Fitting a nanobody to a mycobacterial TfoX domain

How can a binder cover a greasy surface while also satisfying the charges around it? This site on a TfoX N-terminal domain-containing protein from an unclassified Mycobacterium poses that problem, mixing aromatic rings and leucines with arginine and glutamate across strands, helices and loops. All structures and binding effects here are model predictions, not experimental findings.

Target: MRADGHFFASYDRRSNALVVKLPAARVDGLIEAGAAEPFAPSGRRFREWASIGSGREEAWPALLREALAFVAGRVVSGD

Starting nanobody: EVQLVESGGGLVQAGGSLRLSCVASGIISEYDFVAWYRQPPGNERDWVATIFHKVTLYADSVKGRFTVSRDNAKNTLYLQMNSLEPEDTATYYCWDNNNDIWGQGTLVTVSS

In silico complex, binder last:
């Protein structure tokens, strides 16, 4: 899923999980809280990506909006 | 194999409304990312709106004016476009992330 050419979300059918792009510190916080898992598809962790299983799908709406805002802010701010 | 067919485009005056449809030939799951994109004349294809599960997302430029929805019984996605502006002039495409397929597009022209 892309916005302004920036990939921000996908659904992984193997793990039945939503994968979203977020700031690394935010991802770390979610993992520490038990709200997400690391995304490491080839054993190499991508620190700006979090995996949220379908067992927590009530969190998907807020996290998708947050991921969209992250990639939009990264482009729109130009900063 | 899934095919997507958009319809509902046309010429409309600024401030007007249009409803676009995207009919899928196969089953689209609620776990499929399905989106509307648009390509203004001479420009790149830009994201407009997405529906996934119970979540709808919008580009800032259309938020509050456009509404994406799904009718699962008809395998159809809709884009309700209100308060149209000349800058909304584009070919609108439906896209299914899971199969990485695009429709043929439907042209929307907004005149002042």
């Amino acid at each position: 899923m892309r916005a302004d050419g920036h990939f921000f979300a996908s659904y992984d059918r193997r793990s039945n999980a939503l994968v979203v792009k977020l700031p690394a510190a935010r991802v770390d916080g979610l993992i520490e809280a038990g709200a997400a898992e690391p995304f490491a598809p080839s054993g190499r962790r991508f620190r700006e990506w979090a995996s949220i299983g379908s067992g927590r799908e009530e969190a998907w709406p807020a996290l998708l909006r947050e991921a969209l805002a992250f990639v939009a802010g990264r482009v729109v701010s130009g900063d | 194999e899934v095919q997507l067919v958009e319809s509902g485009g046309g010429l409309v005056q600024a401030g007007g409304s249009l409803r676009l449809s995207c009919v899928a030939s196969g089953i689209i799951s609620e776990y499929d990312f399905v989106a509307w994109y648009r390509q203004p004349p001479g420009n790149e294809r830009d994201w407009v709106a997405t529906i996934f599960h119970k979540v709808t997302l919008y580009a800032d430029s259309v938020k509050g004016r456009f509404t994406v929805s799904r009718d699962n019984a008809k395998n159809t996605l809709y884009l309700q476009m209100n308060s149209l502006e000349p800058e909304d002039t584009a070919t609108y495409y439906c896209w299914d992330n899971n199969n990485d397929i695009w429709g043929q597009g439907t042209l929307v022209t907004v005149s002042s």

Numbering runs sequentially along each chain, without an antibody scheme. Changed residues belong to the binder, and the residues they touch belong to the target. Each variant is built on and compared with the baseline, the best design so far.

1. Problem: Asp32 in CDR1 forms a salt bridge with Arg13, while Phe52 in CDR2 nestles among Tyr11, Leu18, Trp60 and Leu64. Will Asp32→Ser/Phe52→Leu let the binder engage more strongly? Solution: No, far less strongly, the model predicts, and it finds no reliable pose. Losing either the charge or the ring could be responsible.

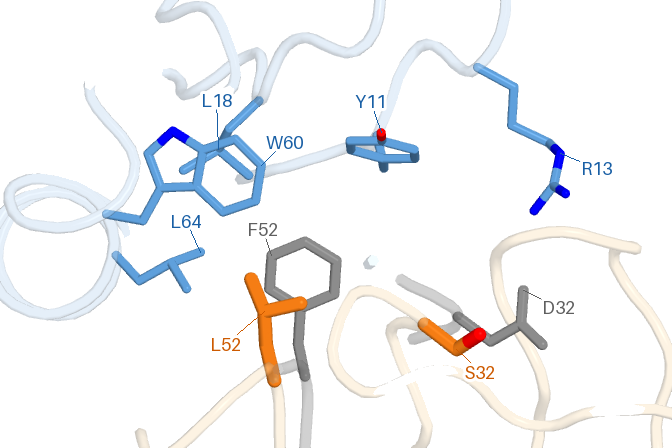
Asp32→Ser/Phe52→Leu near target Tyr11, Arg13 and Trp60, with old side chains gray, new ones orange and target residues blue. Dashes in these pictures mark polar contacts in a single prediction; the text counts only contacts that most of the models share.

2. Problem: In CDR1, Tyr31 rests against Tyr11 and Trp60 and hydrogen-bonds to Glu57, while Ala35 grazes Met1. In what direction, if any, would Tyr31→Trp/Ala35→Val move predicted binding? Solution: Sharply downward, with the binder's placement uncertain. Both side chains grow, so crowding is plausible.

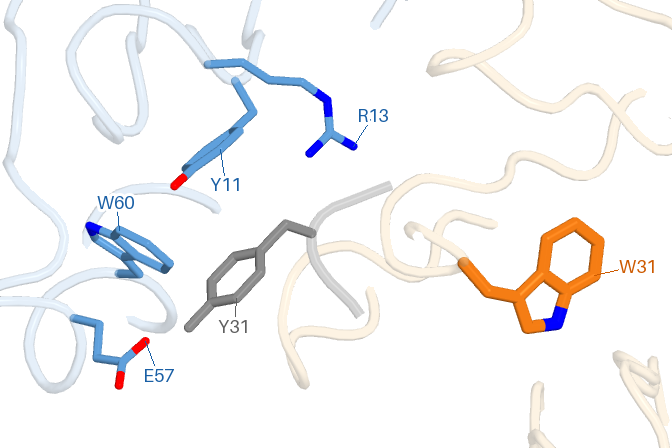
Tyr31→Trp near target Tyr11, Glu57 and Trp60, with the variant laid onto the earlier pose.

3. Problem: Phe33 in CDR1 covers Met1, Ala9, Ser10, Tyr11, Leu18 and Leu64. His53 in CDR2 touches Trp60 and hydrogen-bonds to Glu57. Would swapping in Phe33→Lys/His53→Arg be an upgrade? Solution: No, a large predicted downgrade, without a dependable pose. Burying lysine's charge could be costly, though arginine may also contribute.

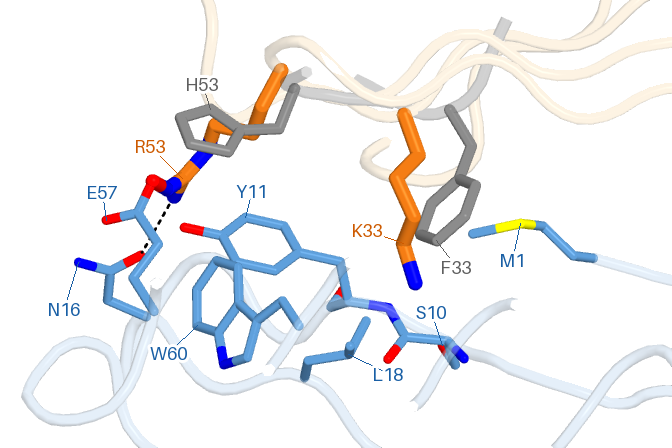
Phe33→Lys/His53→Arg near target Met1, Tyr11, Leu18, Glu57 and Trp60.

4. Problem: His53 meets Glu57 and Trp60 on a target helix. Does His53→Trp alone improve on the baseline? Solution: Yes, predicted binding improves, and this variant becomes the baseline. Trp53 lies against Glu57, Trp60 and Pro61. Its broader ring probably outweighs losing the Glu57 hydrogen bond and the contacts of binder Thr56 and Leu57 with target Arg65.

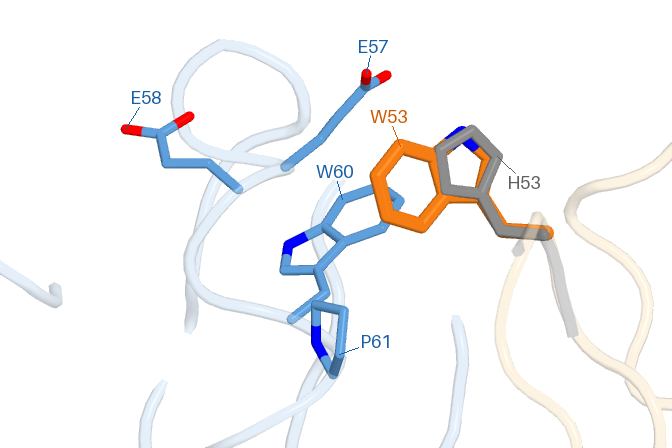
His53→Trp beside target Glu57, Trp60 and Pro61.

5. Problem: Phe52 sits among aromatic rings and leucines, and nearby Val55 in CDR2 touches Pro61 and Leu64. Would you expect Phe52→Tyr/Val55→Thr to loosen the hold? Solution: Yes, the modelled hold loosens greatly, and no convincing complex emerges. Each change brings a hydroxyl to a nonpolar surface, where it may lack a partner.

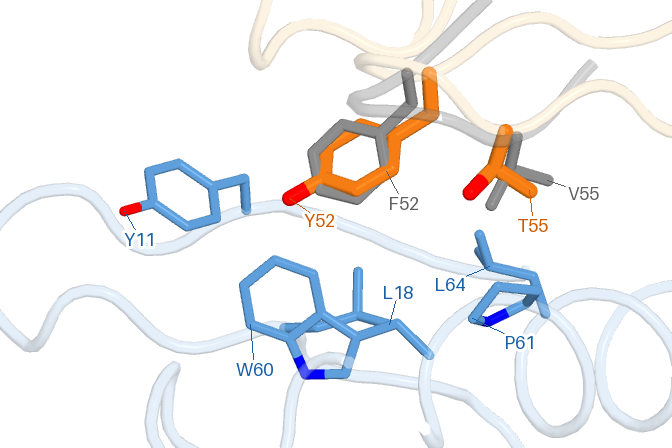
Phe52→Tyr/Val55→Thr near target Tyr11, Trp60, Pro61 and Leu64.

6. Problem: Phe52 contacts Tyr11, Leu18, Trp60 and Leu64. Will Phe52→Tyr by itself strengthen engagement? Solution: No, predicted engagement is far weaker, again with no trustworthy pose. One added hydroxyl is enough, suggesting a pocket too snug or too nonpolar to accept it.

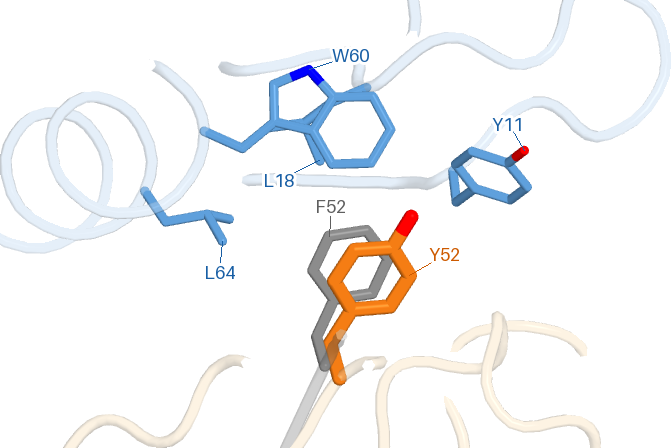
Phe52→Tyr among target Tyr11, Leu18, Trp60 and Leu64.

7. Problem: Val55 leans on Pro61 and Leu64. Which way, if any, would Val55→Ala move binding? Solution: Predicted binding stays about level, so the baseline keeps valine. Ala55 retains only Pro61, and binder Asn98 loses its hydrogen bond to Arg13. Binder Leu57 now reaches Leu64 and Arg65, which may compensate.

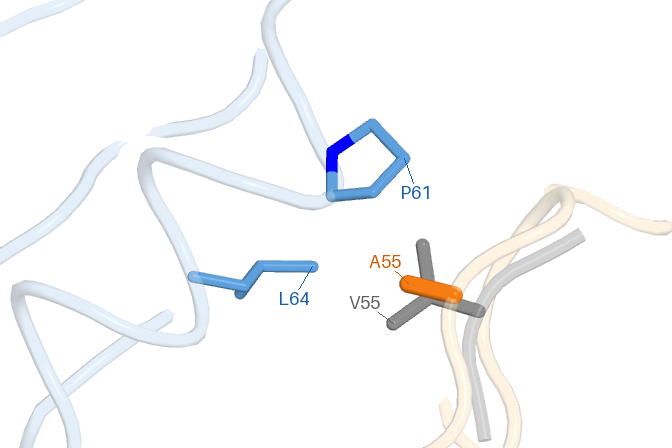
Val55→Ala beside target Pro61 and Leu64.

8. Problem: Ser29 in CDR1 only brushes Arg13. Suppose someone swaps in Ser29→Leu: is that an upgrade? Solution: No, a large computed downgrade. Leu29 makes no lasting target contact. Although binder Leu57 gains Arg65, Tyr31 loses its packing against Tyr11 and Trp60, and Asn98 loses its Arg13 hydrogen bond. Leucine may disturb the loop that positions Tyr31.

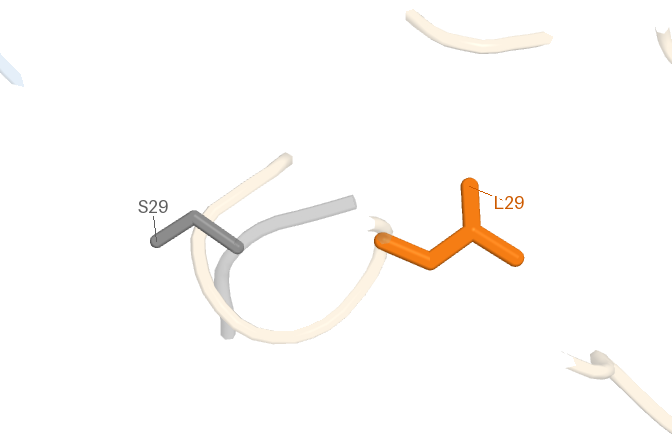
Ser29→Leu, with the old binder laid onto the new pose and no target residue close enough to draw.

9. Problem: Tyr31 hydrogen-bonds to Glu57 and, like Phe52, touches Tyr11 and Trp60. Does Tyr31→Arg/Phe52→Ile bind better than the baseline? Solution: No, predicted binding declines, and the pose shifts. Arg31 touches Tyr11 and forms a salt bridge with Glu57, while Ile52 keeps only Tyr11. Binder Phe33 loses Leu18 and Leu64, and Trp53 loses Pro61. The salt bridge apparently cannot repay so much lost packing.

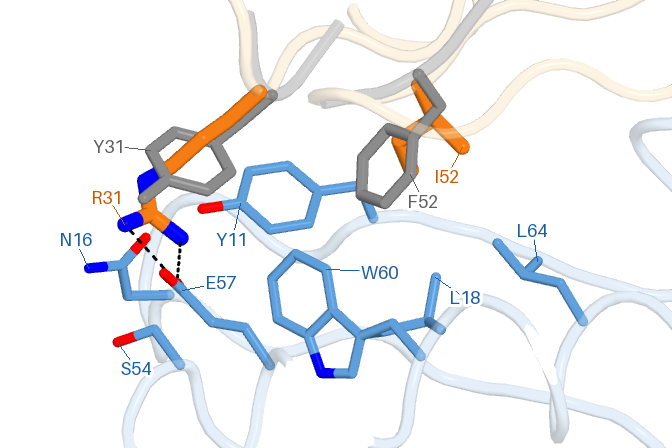
Tyr31→Arg/Phe52→Ile near target Tyr11, Leu18, Glu57 and Trp60.

10. Problem: Tyr31 offers its ring to Tyr11 and Trp60 and a hydrogen bond to Glu57. Would Tyr31→Gln loosen the hold? Solution: Yes, it is predicted to loosen. Gln31 touches and hydrogen-bonds to Tyr11 but misses Trp60 and Glu57. The binder's Thr56 backbone regains its bond to Arg65, while Asn98 loses its bond to Arg13. A flexible amide probably fits this spot less well than tyrosine.

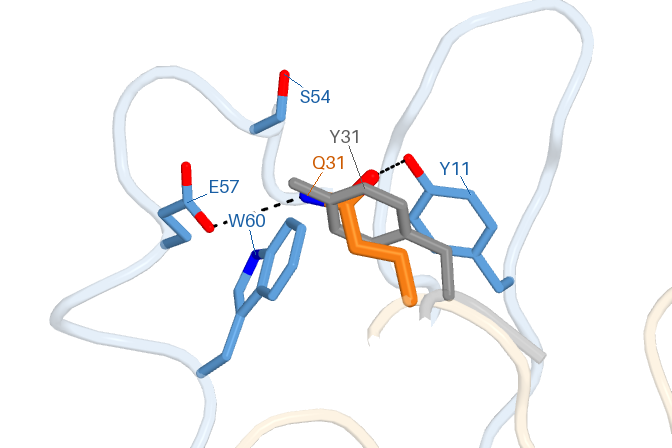
Tyr31→Gln near target Tyr11, Glu57 and Trp60.

11. Problem: Tyr31 and Phe52 both press against Tyr11 and Trp60. Will Tyr31→Ile/Phe52→Gln engage the target more strongly? Solution: No, far less strongly in the prediction, which leaves the pose unresolved. Both rings disappear and an amide faces the greasy pocket, and either effect could matter.

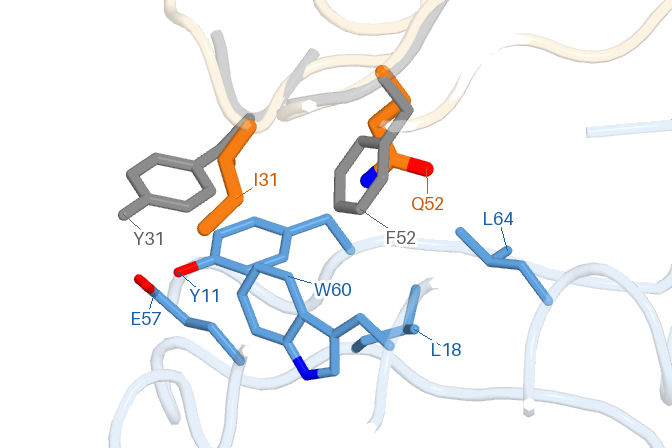
Tyr31→Ile/Phe52→Gln near target Tyr11, Trp60 and Leu64, with the variant laid onto the earlier pose.

12. Problem: Tyr31 meets Tyr11, Glu57 and Trp60, while Leu57 in CDR2 touches Phe8. Where would Tyr31→Thr/Leu57→Tyr move predicted binding? Solution: Steeply downward. Thr31 keeps Tyr11 and Trp60 and hydrogen-bonds to Arg13, and Tyr57 reaches Met1, Phe8 and Leu68. Position 31 loses Glu57 and binder Trp53 loses Pro61, but the contacts do not explain so large a drop.

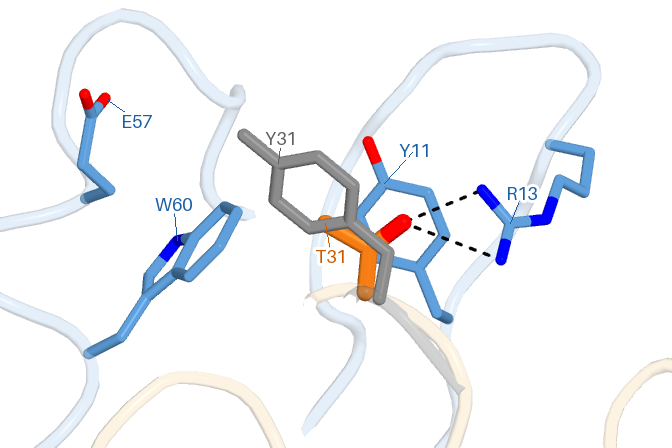
Tyr31→Thr near target Tyr11, Arg13, Glu57 and Trp60.

13. Problem: Phe33 spans Met1, Ala9, Ser10, Leu18 and Leu64, sharing the leucines with Phe52. Would Phe33→Met/Phe52→Ser be an upgrade? Solution: No, a large modelled downgrade, with no credible placement. Removing both rings likely hollows out the interface, though their separate effects are unknown.

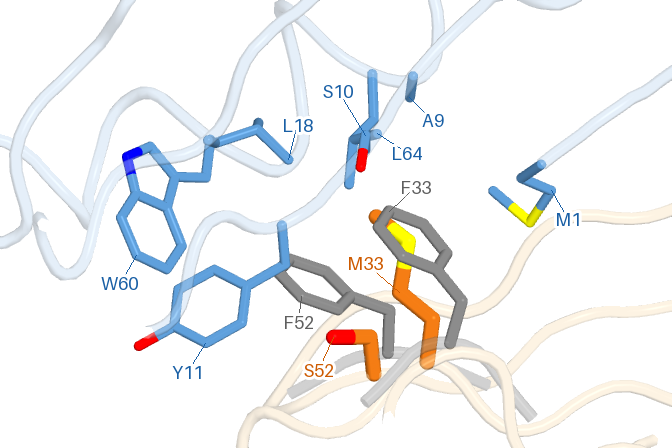
Phe33→Met/Phe52→Ser near target Met1, Tyr11, Leu18, Trp60 and Leu64.

14. Problem: Tyr31 contacts Tyr11, Glu57 and Trp60, and Ala35 lies just within reach of Met1. Does Tyr31→Trp/Ala35→Asn improve on the baseline? Solution: No, computed binding declines greatly, and the pose is uncertain. As in variant 2, tryptophan accompanies a larger residue at 35, so crowding at either position remains possible.

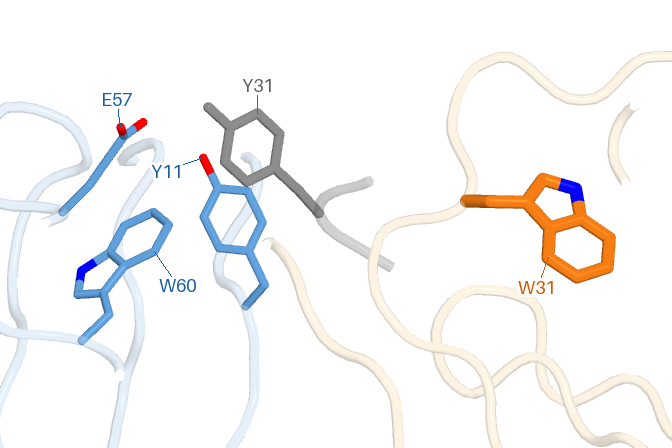
Tyr31→Trp beside target Tyr11, Glu57 and Trp60, with the variant laid onto the earlier pose.

15. Problem: Thr50 in CDR2 rests against Met1. Would you expect Thr50→Asn to loosen the hold? Solution: Yes, the predicted hold loosens. Asn50 finds no consistent partner, and binder Asn98 loses its Arg13 hydrogen bond. Threonine's methyl group probably suits methionine better than an amide does.

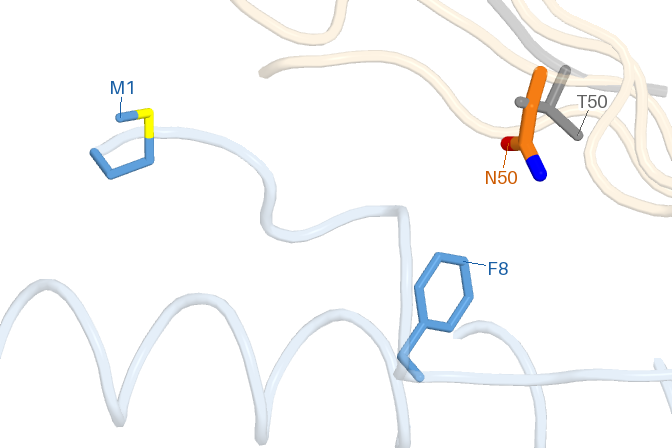
Thr50→Asn near target Met1 and Phe8.

16. Problem: Binder Leu57 touches target Phe8. Will Leu57→Asp strengthen engagement? Solution: No, the model predicts far weaker binding and cannot settle on a pose. A carboxylate likely pays heavily for shedding water beside a nonpolar ring.

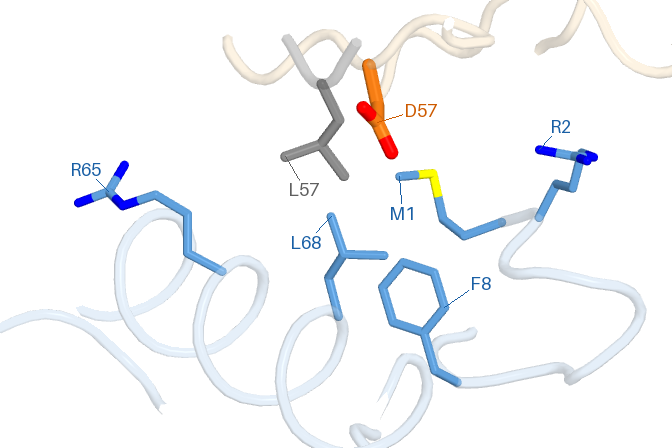
Leu57→Asp near target Phe8, Arg65 and Leu68.

17. Problem: Asp32 forms a salt bridge with Arg13, which Asn98 in CDR3 also touches and hydrogen-bonds to. In what direction would Asp32→Asn/Asn98→Tyr move predicted binding? Solution: Sharply upward, making this the new baseline. Asn32 hydrogen-bonds to Arg13, Tyr98 lies against it, and the binder's Tyr31 backbone gains a hydrogen bond to it. An aromatic face plus neutral partners may suit this arginine better than the salt bridge does, but neither change is tested alone.

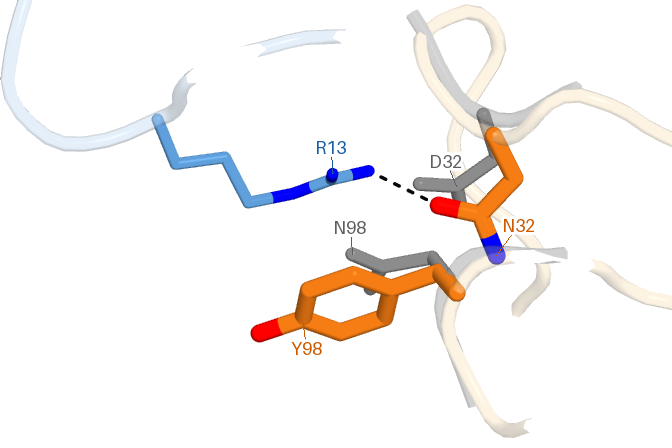
Asp32→Asn/Asn98→Tyr around target Arg13.

The best design overall carries Asp32→Asn/His53→Trp/Asn98→Tyr. It has a confidently modelled interface and far better predicted binding than the starting nanobody.

Final nanobody: EVQLVESGGGLVQAGGSLRLSCVASGIISEYNFVAWYRQPPGNERDWVATIFWKVTLYADSVKGRFTVSRDNAKNTLYLQMNSLEPEDTATYYCWDNYNDIWGQGTLVTVSS

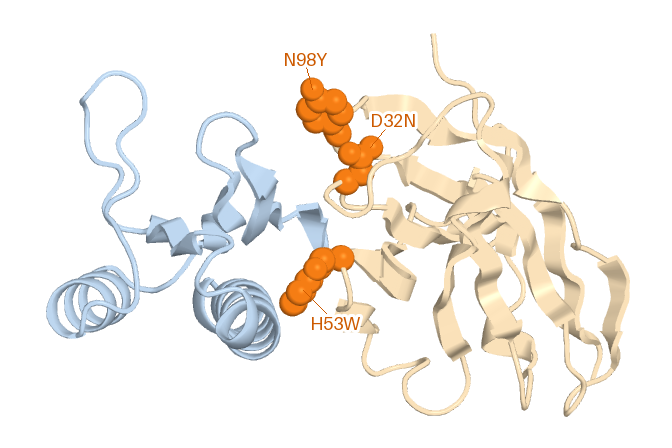
The whole final complex, with the target pale blue, the binder pale orange and side chains that differ from the start as orange spheres.

What does this target want from a binder? The predictions favor an aromatic core: binder Phe33 and Phe52 over target Tyr11, Leu18 and Leu64, with Tyr31 and Trp53 against target Trp60. Around it, they favor keeping Thr50 against target Met1 and nonpolar Leu57 against Phe8, while position 55 accepts valine or alanine. The binder's framework stays unchanged throughout, with Trp47 touching Met1, Ala3 and Leu68, and Tyr37 hydrogen-bonding to the Arg2 backbone. At target Arg13, the favored pairing is Asn32 with Tyr98.

The predictions disfavor a hydroxyl on the ring at 52, aspartate at 57, asparagine at 50, glutamine at 31 and leucine at 29. Every variant that replaces Tyr31, Phe33 or Phe52 has weaker predicted binding, although most carry a second change that may share the blame.